Substitutions in a minibinder against a Staphylococcus MutT/nudix family protein

The target, a MutT/nudix family protein from Staphylococcus or possibly one domain of it: MNQPKVQVSCVLKDDNRVLMIRRVKKKAHTYMQLIPAGGHVELGESLREAVVREMAEETGVQMIEPQLIGVITFISDVDGSHNVCFMHWSEAYTGNVETREPDKVVPEWTKRDELTTNVDIPFYYREFFKQYERNDNHFVNCTVKFIENGEINVFFD

The starting 93-residue minibinder: MTEVELEVNPRAILEVFKEELEASGSSIVTLKEYEDFSVTLIYDKEANNPKVIVEFKNPASKEEKKEGVKEAYKYLKERLEEHDLGGVLTFPL

A model of the two together, with the target as the first chain:
């Protein structure tokens, strides 16, 4: 019996570009894809504390005032995992982007305008940001189900 | 003609099917042929984007589409596992 786990994630915007993480470890579901920086919330952390920590660990930058923009609940029939990921957006930071874990993740600036169309970004993240834009930047409640046969279903409330 | 596009990890698909693409010299490669449908790779070289589709040879019912998609994903899973990329079909994080 698995318990739901809490995660955080953030896209950092700087002018006409966004900072993403390219997952380079072959065991990762998102191998060689671009995803928002993020990870698990640790005991004793608020969502804000967790997302600031994860961005710093993965990219070296210190985010300022990340905004909570939605939630994606990931439910897998493949491995039984259940993750509730709180999605953030930030437009302010200090420090310089650096690769801290070259065998796992590589930070990469990509075009802001391609966030919903870049094929290296997983389908469910592209759909999340499409919905966010359609919903006039209001909070998005998303569920992503991974079906045992390999299908991925995306739902919005 | 009925086609169903599969959601796939594009870089993993290219890694697995690189040899088939190079050998064919074509942007469209039949990866696996079944009696009623085929699994076809369509490669857009300018976008560096592989698409995998299930092409039905005749009009397909809702149930036939579901079964074809299921079989196609099973095939892709087997090929990904042969390349130590089976993790792309399991879960993030």
């Amino acid at each position: 019996m698995n318990q739901p786990k809490v995660q955080v994630s953030c896209v950092l915007k700087d002018d006409n570009r966004v900072l993403m993480i390219r997952r380079v470890k072959k065991k990762a579901h998102t191998y060689m894809q671009l995803i928002p920086a993020g990870g698990h919330v640790e005991l004793g952390e608020s969502l804000r504390e967790a997302v600031v920590r994860e961005m710093a660990e993965e990219t070296g930058v210190q985010m300022i005032e990340p905004q909570l923009i939605g939630v994606i609940t990931f439910i897998s029939d493949v491995d039984g995992s259940h993750n509730v990921c709180f999605m953030h957006w930030s437009e302010a930071y200090t420090g310089n982007v650096e690769t801290r874990e070259p065998d796992k993740v590589v930070p990469e600036w990509t075009k802001r305008d391609e966030l919903t169309t870049n094929v290296d970004i997983p389908f469910y993240y592209r759909e999340f940001f499409k919905q966010y834009e359609r919903n006039d930047n209001h909070f998005v409640n998303c569920t992503v189900k991974f079906i045992e046969n390999g299908e991925i279903n995306v739902f919005f409330d | 003609m009925t086609e169903v596009e599969l959601e796939v990890n594009p870089r993993a698909i290219l890694e697995v099917f690189k040899e088939e693409l190079e050998a064919s010299g074509s942007s469209i490669v039949t990866l696996k042929e079944y009696e009623d449908f085929s699994v076809t790779l369509i490669y857009d070289k300018e976008a560096n984007n592989p698409k995998v589709i299930v092409e039905f040879k005749n009009p397909a019912s809702k149930e036939e589409k579901k079964e074809g998609v299921k079989e196609a994903y099973k095939y892709l899973k087997e090929r990904l596992e042969e390349h130590d990329l089976g993790g792309v079909l399991t879960f993030p994080l």

The site includes a target loop running from K26 to Y31, the neighboring strand residues M32 and Q33, a loop and helix around D120 and F123, and a stretch from F146 to E151. The binder meets it with its first two helices, the loop before the first, and its C-terminal tail. All structures and binding changes here are computed, and none has been checked by measurement.

Each design is compared with the template, the best design up to that point. Target residues are always identified as such, and all others belong to the binder.

1. In the starting template, loop residue E7 rests on target F123, and E15 in the first helix forms a salt bridge with target K26 and a hydrogen bond with target Y31. K70, in the second helix, only grazes target N149. Is E7Q/E15D/K70G predicted to be a better binder, a worse one, or equivalent? A worse one. It has no reliable modelled pose. Aspartate may be too short to reach the partners of E15, and glycine tends to weaken a helix, but the three effects cannot be separated.

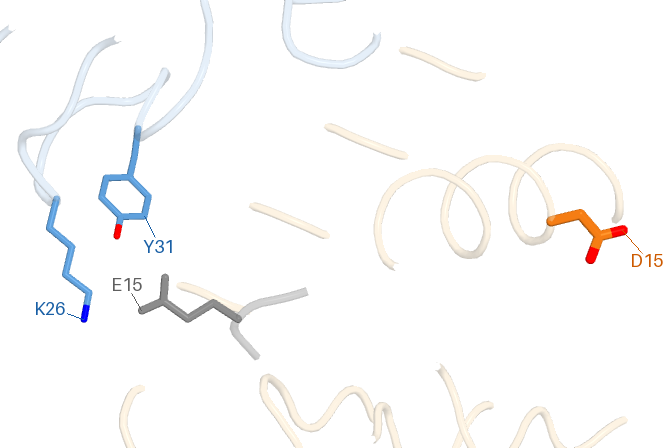
E15D beside target K26 and Y31, with the variant overlaid on the earlier pose, the old side chain gray, the new one orange and target residues blue. Here and below, any dashes link polar atoms that lie close in one sampled model; the text follows the consensus of the predictions, so the two can differ.

2. P92, near the end of the tail, lies against target H29. Assume P92F is introduced: is binding predicted to drop? Yes, it is predicted to drop, and the binder's placement becomes uncertain. A large ring may be hard to accommodate with the tail lying as it does in this template, though there are no dependable contacts to show it.

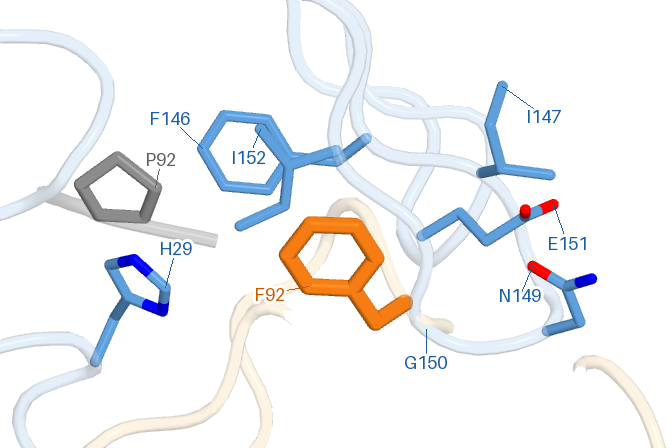
P92F overlaid on the earlier pose, with target H29, F146, I147 and N149 through I152.

3. N9, just before the first helix, hydrogen-bonds to the backbone of target Y31 and touches target Q33. P10 brushes target Q33, V119 and D120, while tail residue L89 brushes target H29 and V78. Does N9D/P10A/L89Q outperform the template in predicted binding? No, it underperforms, and no clear pose emerges. Aspartate lacks asparagine's side-chain hydrogen-bond donor, and alanine lacks proline's rigidity. Either could matter, but this design singles out none of its substitutions.

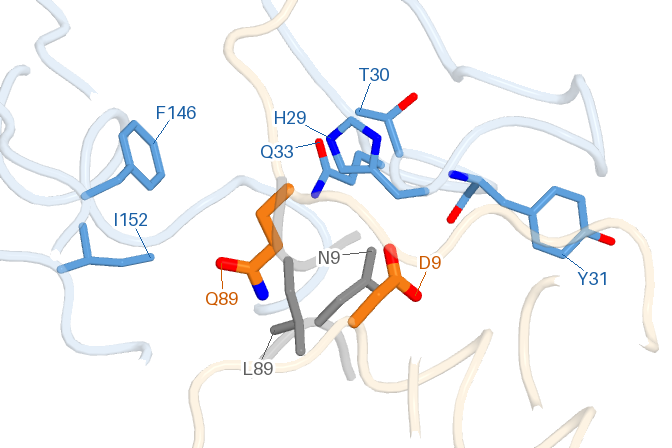
N9D and L89Q with target H29, T30, Y31, Q33, F146 and I152.

4. E15 pairs with target K26 and hydrogen-bonds to target Y31. Evaluate E15K: is predicted binding better, worse, or equivalent? Worse, with no well-defined complex. The charge reversal probably turns attraction to target K26 into repulsion. Together with design 1, this suggests that both the charge and the reach of glutamate are useful here.

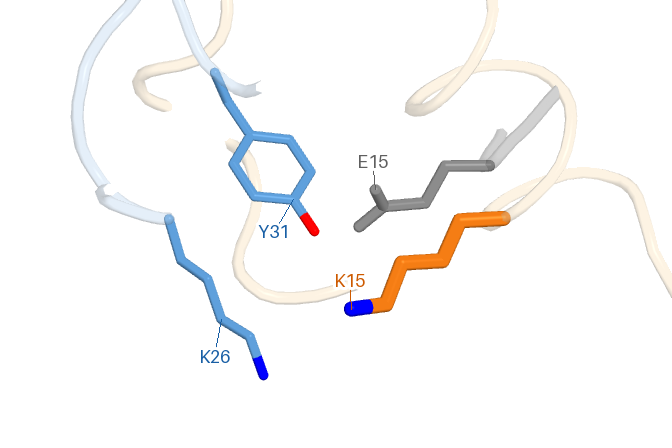
E15K beside target K26 and Y31.

5. P92 still sits against target H29. If P92N is introduced, is binding predicted to fall? No, it is predicted to stay about level, and the template is kept. N92 has no lasting contact with the target. Elsewhere, G86 gains a backbone hydrogen bond to target K26 as H83 loses one, T90 meets target Q33, and the second helix loses touch with target E151. These changes may offset each other, and proline itself seems dispensable.

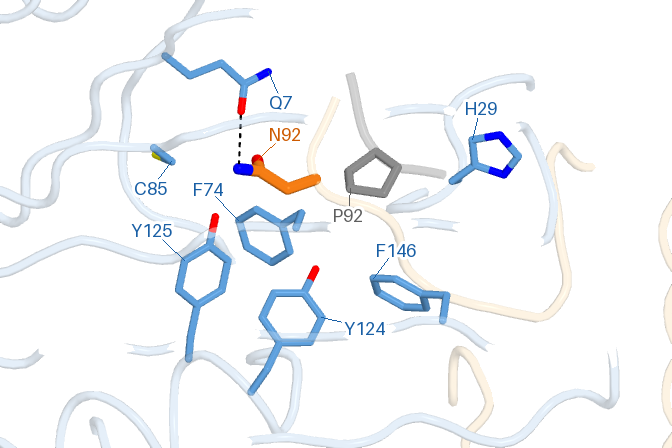
P92N with target H29, F74, Y124, Y125 and F146 among the residues drawn.

6. L89 makes only glancing contact with target H29 and V78. Does L89Q alone outperform the template in predicted binding? Yes, it outperforms and becomes the new template. Q89 lies against target H29, Y124 and F146, hydrogen-bonds to target Y124, and pairs backbone to backbone with target H29. The pose shifts: E7 gains a salt bridge with target R126 and V88 settles on target Y31, while V69 and Y73 lose contacts around target N149 to E151. Glutamine probably suits this spot because it can lie along aromatic rings while offering a polar tip to a tyrosine. The setback in design 3 therefore seems to involve N9D, P10A or both.

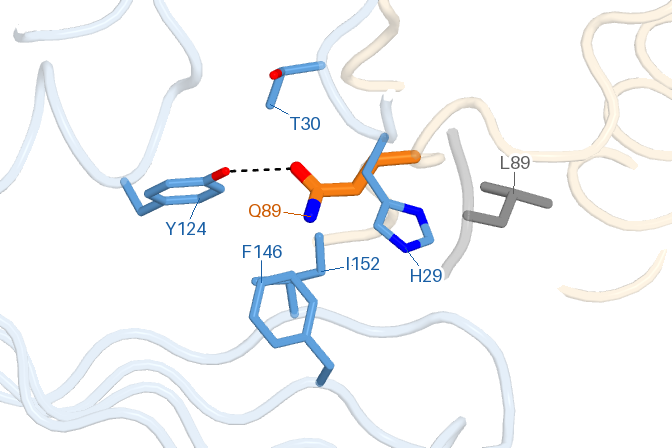
L89Q with target H29, T30, Y124, F146 and I152.

7. In the shifted pose, the backbone of G87 hydrogen-bonds to target H29, F91 touches target I152, and P92 rests on target G150 and E151. Is G87E/F91Y/P92F predicted to bind better, worse, or equivalently? Far better, and all three substitutions are carried into the template. E87 keeps the backbone bond and adds contact with target K27. Y91 nestles among target F123, Y124, F146 and I152. F92 covers target N149, G150 and E151 and forms backbone hydrogen bonds with target G150 and I152. Fuller hydrophobic packing and strand-like pairing plausibly explain the gain, though no one substitution can take the credit. P92F has different partners here and a different starting pose, which may explain the contrast with design 2.

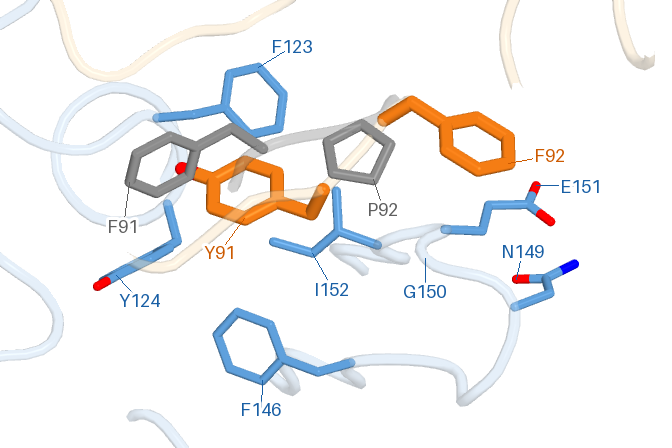
F91Y and P92F with target F123, Y124, F146 and N149 through I152.

8. The binder's S27 lies in a loop and makes no persistent contact with the target. Assume S27D is introduced: is binding predicted to weaken? No, it is predicted to stay much the same, and the substitution is not kept. D27 is also clear of the target, so its charge probably has little to act on.

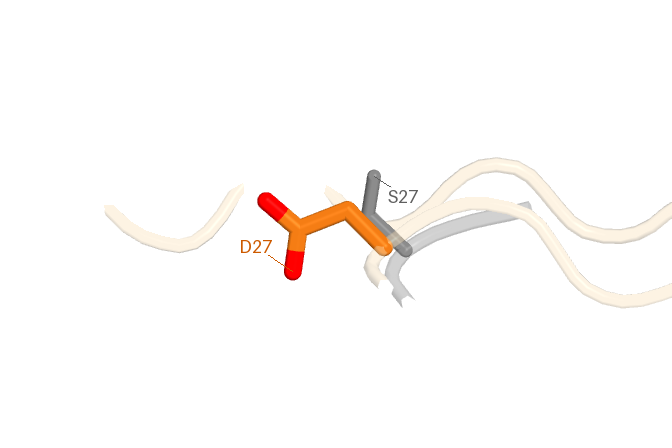
S27D, with no target residue near enough to be drawn.

9. Y91 sits among target F123, Y124, F146 and I152. Does Y91L outperform the template in predicted binding? No, it underperforms by a wide margin and has no trustworthy pose. Leucine is hydrophobic, but it probably lacks the reach and flat face needed to fill this largely aromatic patch.

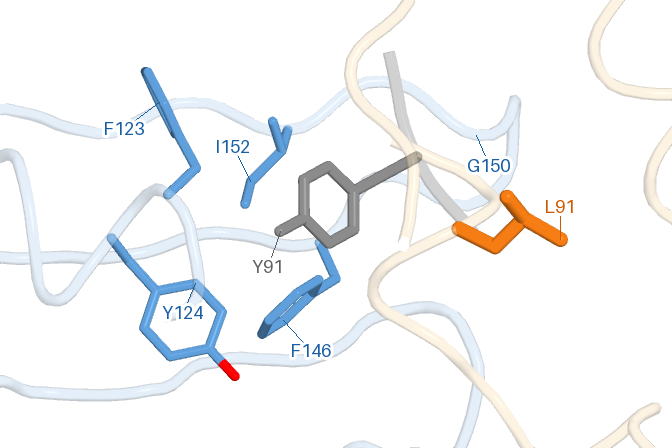
Y91L overlaid on the earlier pose, with target F123, Y124, F146, G150 and I152.

10. With Y91 again in that patch, evaluate Y91P: is it a better, worse, or equivalent predicted binder? A much worse one. The pose moves, and P91 touches target F74 instead. K70 and Y73 gain contact with target N149, but E87 loses its hold on target K27 and H29. Proline's small ring and constrained backbone probably cannot keep the tail seated as tyrosine does.

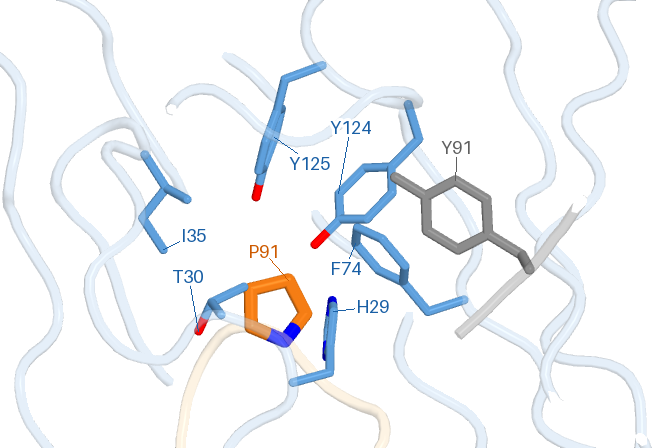
Y91P with the old binder overlaid on the new pose, showing target H29, T30, I35, F74, Y124 and Y125.

11. D84, in the loop after the second helix, skims target K26 and K27. Suppose D84F is introduced: is binding predicted to drop? Yes, it is predicted to drop sharply. F84 does press against target K26, K27 and A28, but the pose shifts, E15 loses its hydrogen bond to target Y31, and L85 leaves target K26. An acid probably suits these lysines better than a bulky ring, whose added contact appears to come at the expense of its neighbors.

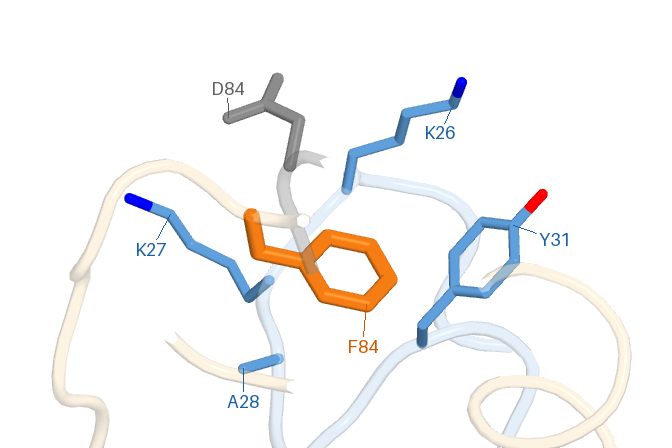
D84F with target K26, K27, A28 and Y31.

12. Y73, in the second helix, has no stable contact with the target in the current template. Does Y73H outperform the template in predicted binding? Yes, it outperforms and is carried forward. H73 only brushes target N149 and G150, while Y91 gains a hydrogen bond to the backbone of target F123. The smaller ring may let the tail settle more closely, but the light contacts of H73 do not explain the gain by themselves.

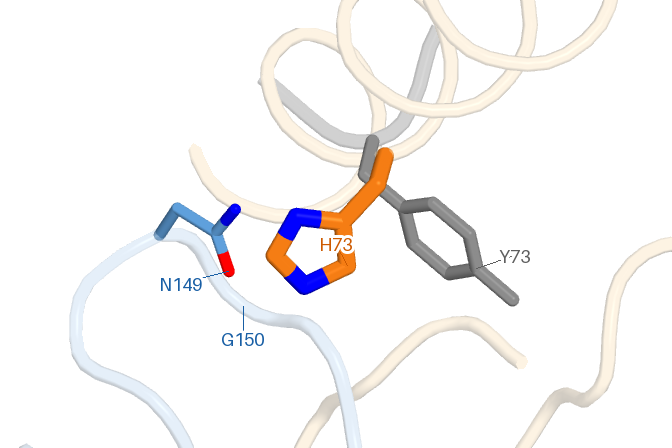
Y73H near target N149 and G150.

13. K70 lightly touches target N149 from the second helix. Is K70L predicted to be better, worse, or equivalent? About equivalent, so the template stands. L70 makes fuller contact with target N149, but a polar residue at the edge of the site probably offers leucine little hydrophobic surface to bury.

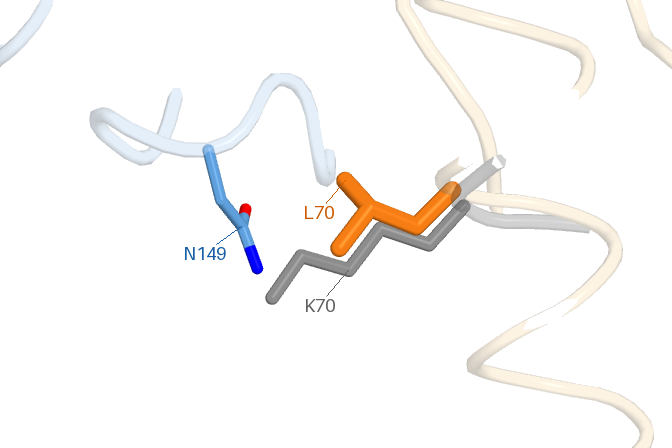
K70L beside target N149.

14. Y91 now hydrogen-bonds to the backbone of target F123 as well as lying against target F123, Y124, F146 and I152. If Y91I is introduced, is binding predicted to fall? Yes, it is predicted to fall steeply. I91 still touches target F123 and I152, but it loses target Y124, F146 and the hydrogen bond. The salt bridge from K66 to target E151 also disappears. As with leucine and proline, a smaller, nonaromatic side chain seems unable to span the patch.

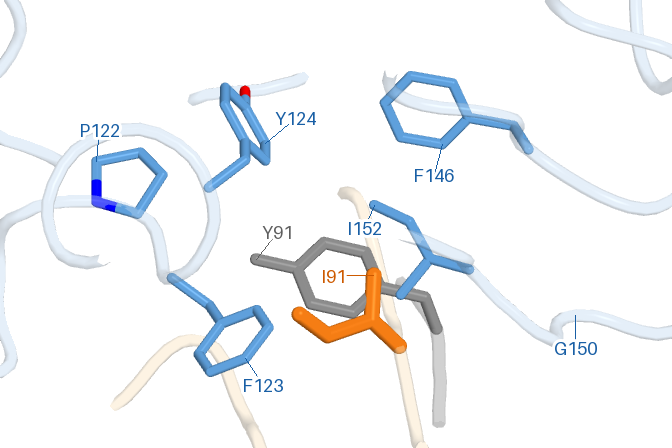
Y91I with target P122, F123, Y124, F146, G150 and I152.

15. E15 holds target K26 and Y31, K66 in the second helix forms a salt bridge with target E151, and H83 grazes target K26. Does E15Q/K66R/H83F outperform the template in predicted binding? No, it falls far short, and its pose is unresolved. Losing the charge at position 15 is a plausible cause, consistent with E15K. The broader arginine and the hydrophobic ring near target K26 could also contribute.

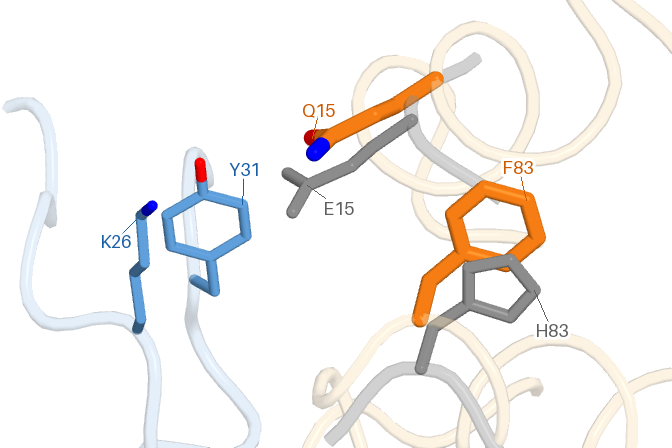
E15Q and H83F with target K26 and Y31.

16. E7 touches target F123 and pairs with target R126, D84 now forms a salt bridge with target K27, and V88 rests on target Y31. Evaluate E7A/D84N/V88A: is predicted binding better, worse, or equivalent? Far worse, with no dependable pose. The substitutions remove the acids facing target R126 and K27 and shorten the side chain against target Y31. Each could be costly, but their shares are unknown.

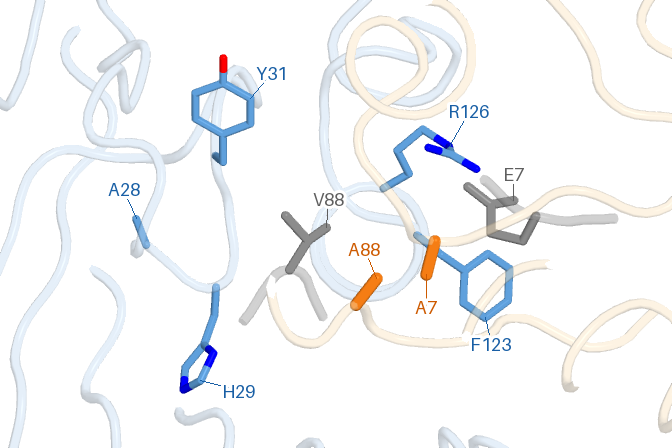
E7A and V88A overlaid on the earlier pose, with target A28, H29, Y31, F123 and R126.

The best design overall is design 12, which carries Y73H/G87E/L89Q/F91Y/P92F and is predicted to bind far better than the starting minibinder. Its sequence is: MTEVELEVNPRAILEVFKEELEASGSSIVTLKEYEDFSVTLIYDKEANNPKVIVEFKNPASKEEKKEGVKEAHKYLKERLEEHDLGEVQTYFL

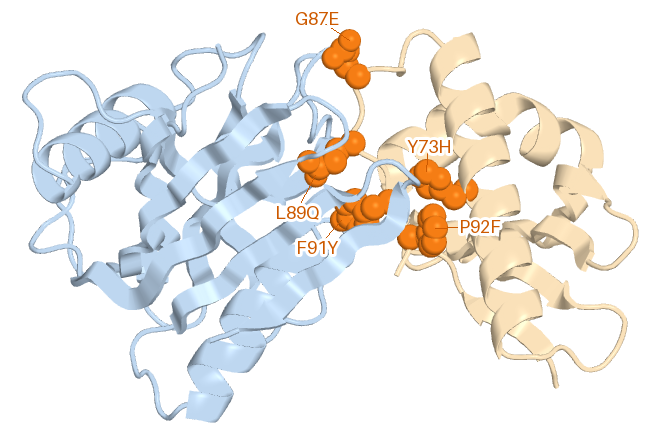
The final complex, with the target pale blue, the binder pale orange and the side chains that differ from the start shown as orange spheres.

The predictions favor a binder whose tail carries the interface. Position 91 is best served by an aromatic side chain, here tyrosine, spanning target F123, Y124, F146 and I152. Glutamine at 89 supplies packing and a hydrogen bond to target Y124, while the tail's backbone pairs with target H29, G150 and I152. Phenylalanine at 92 and glutamate at 87 fit this arrangement, though their benefit is seen only jointly with F91Y. Histidine is preferred to tyrosine at 73.

Around the tail, the predictions favor complementary charges. The clearest case is glutamate at 15, facing target K26 and Y31. The modelled complex also pairs E7 with target R126, D84 with target K27, R11 with target D120 and K66 with target E151, although the worth of each bridge alone is untested. The changes to avoid are leucine, isoleucine or proline at 91, a positive charge at 15 and a bulky ring at 84. Adding an acid at 27 or a leucine at 70 makes little predicted difference.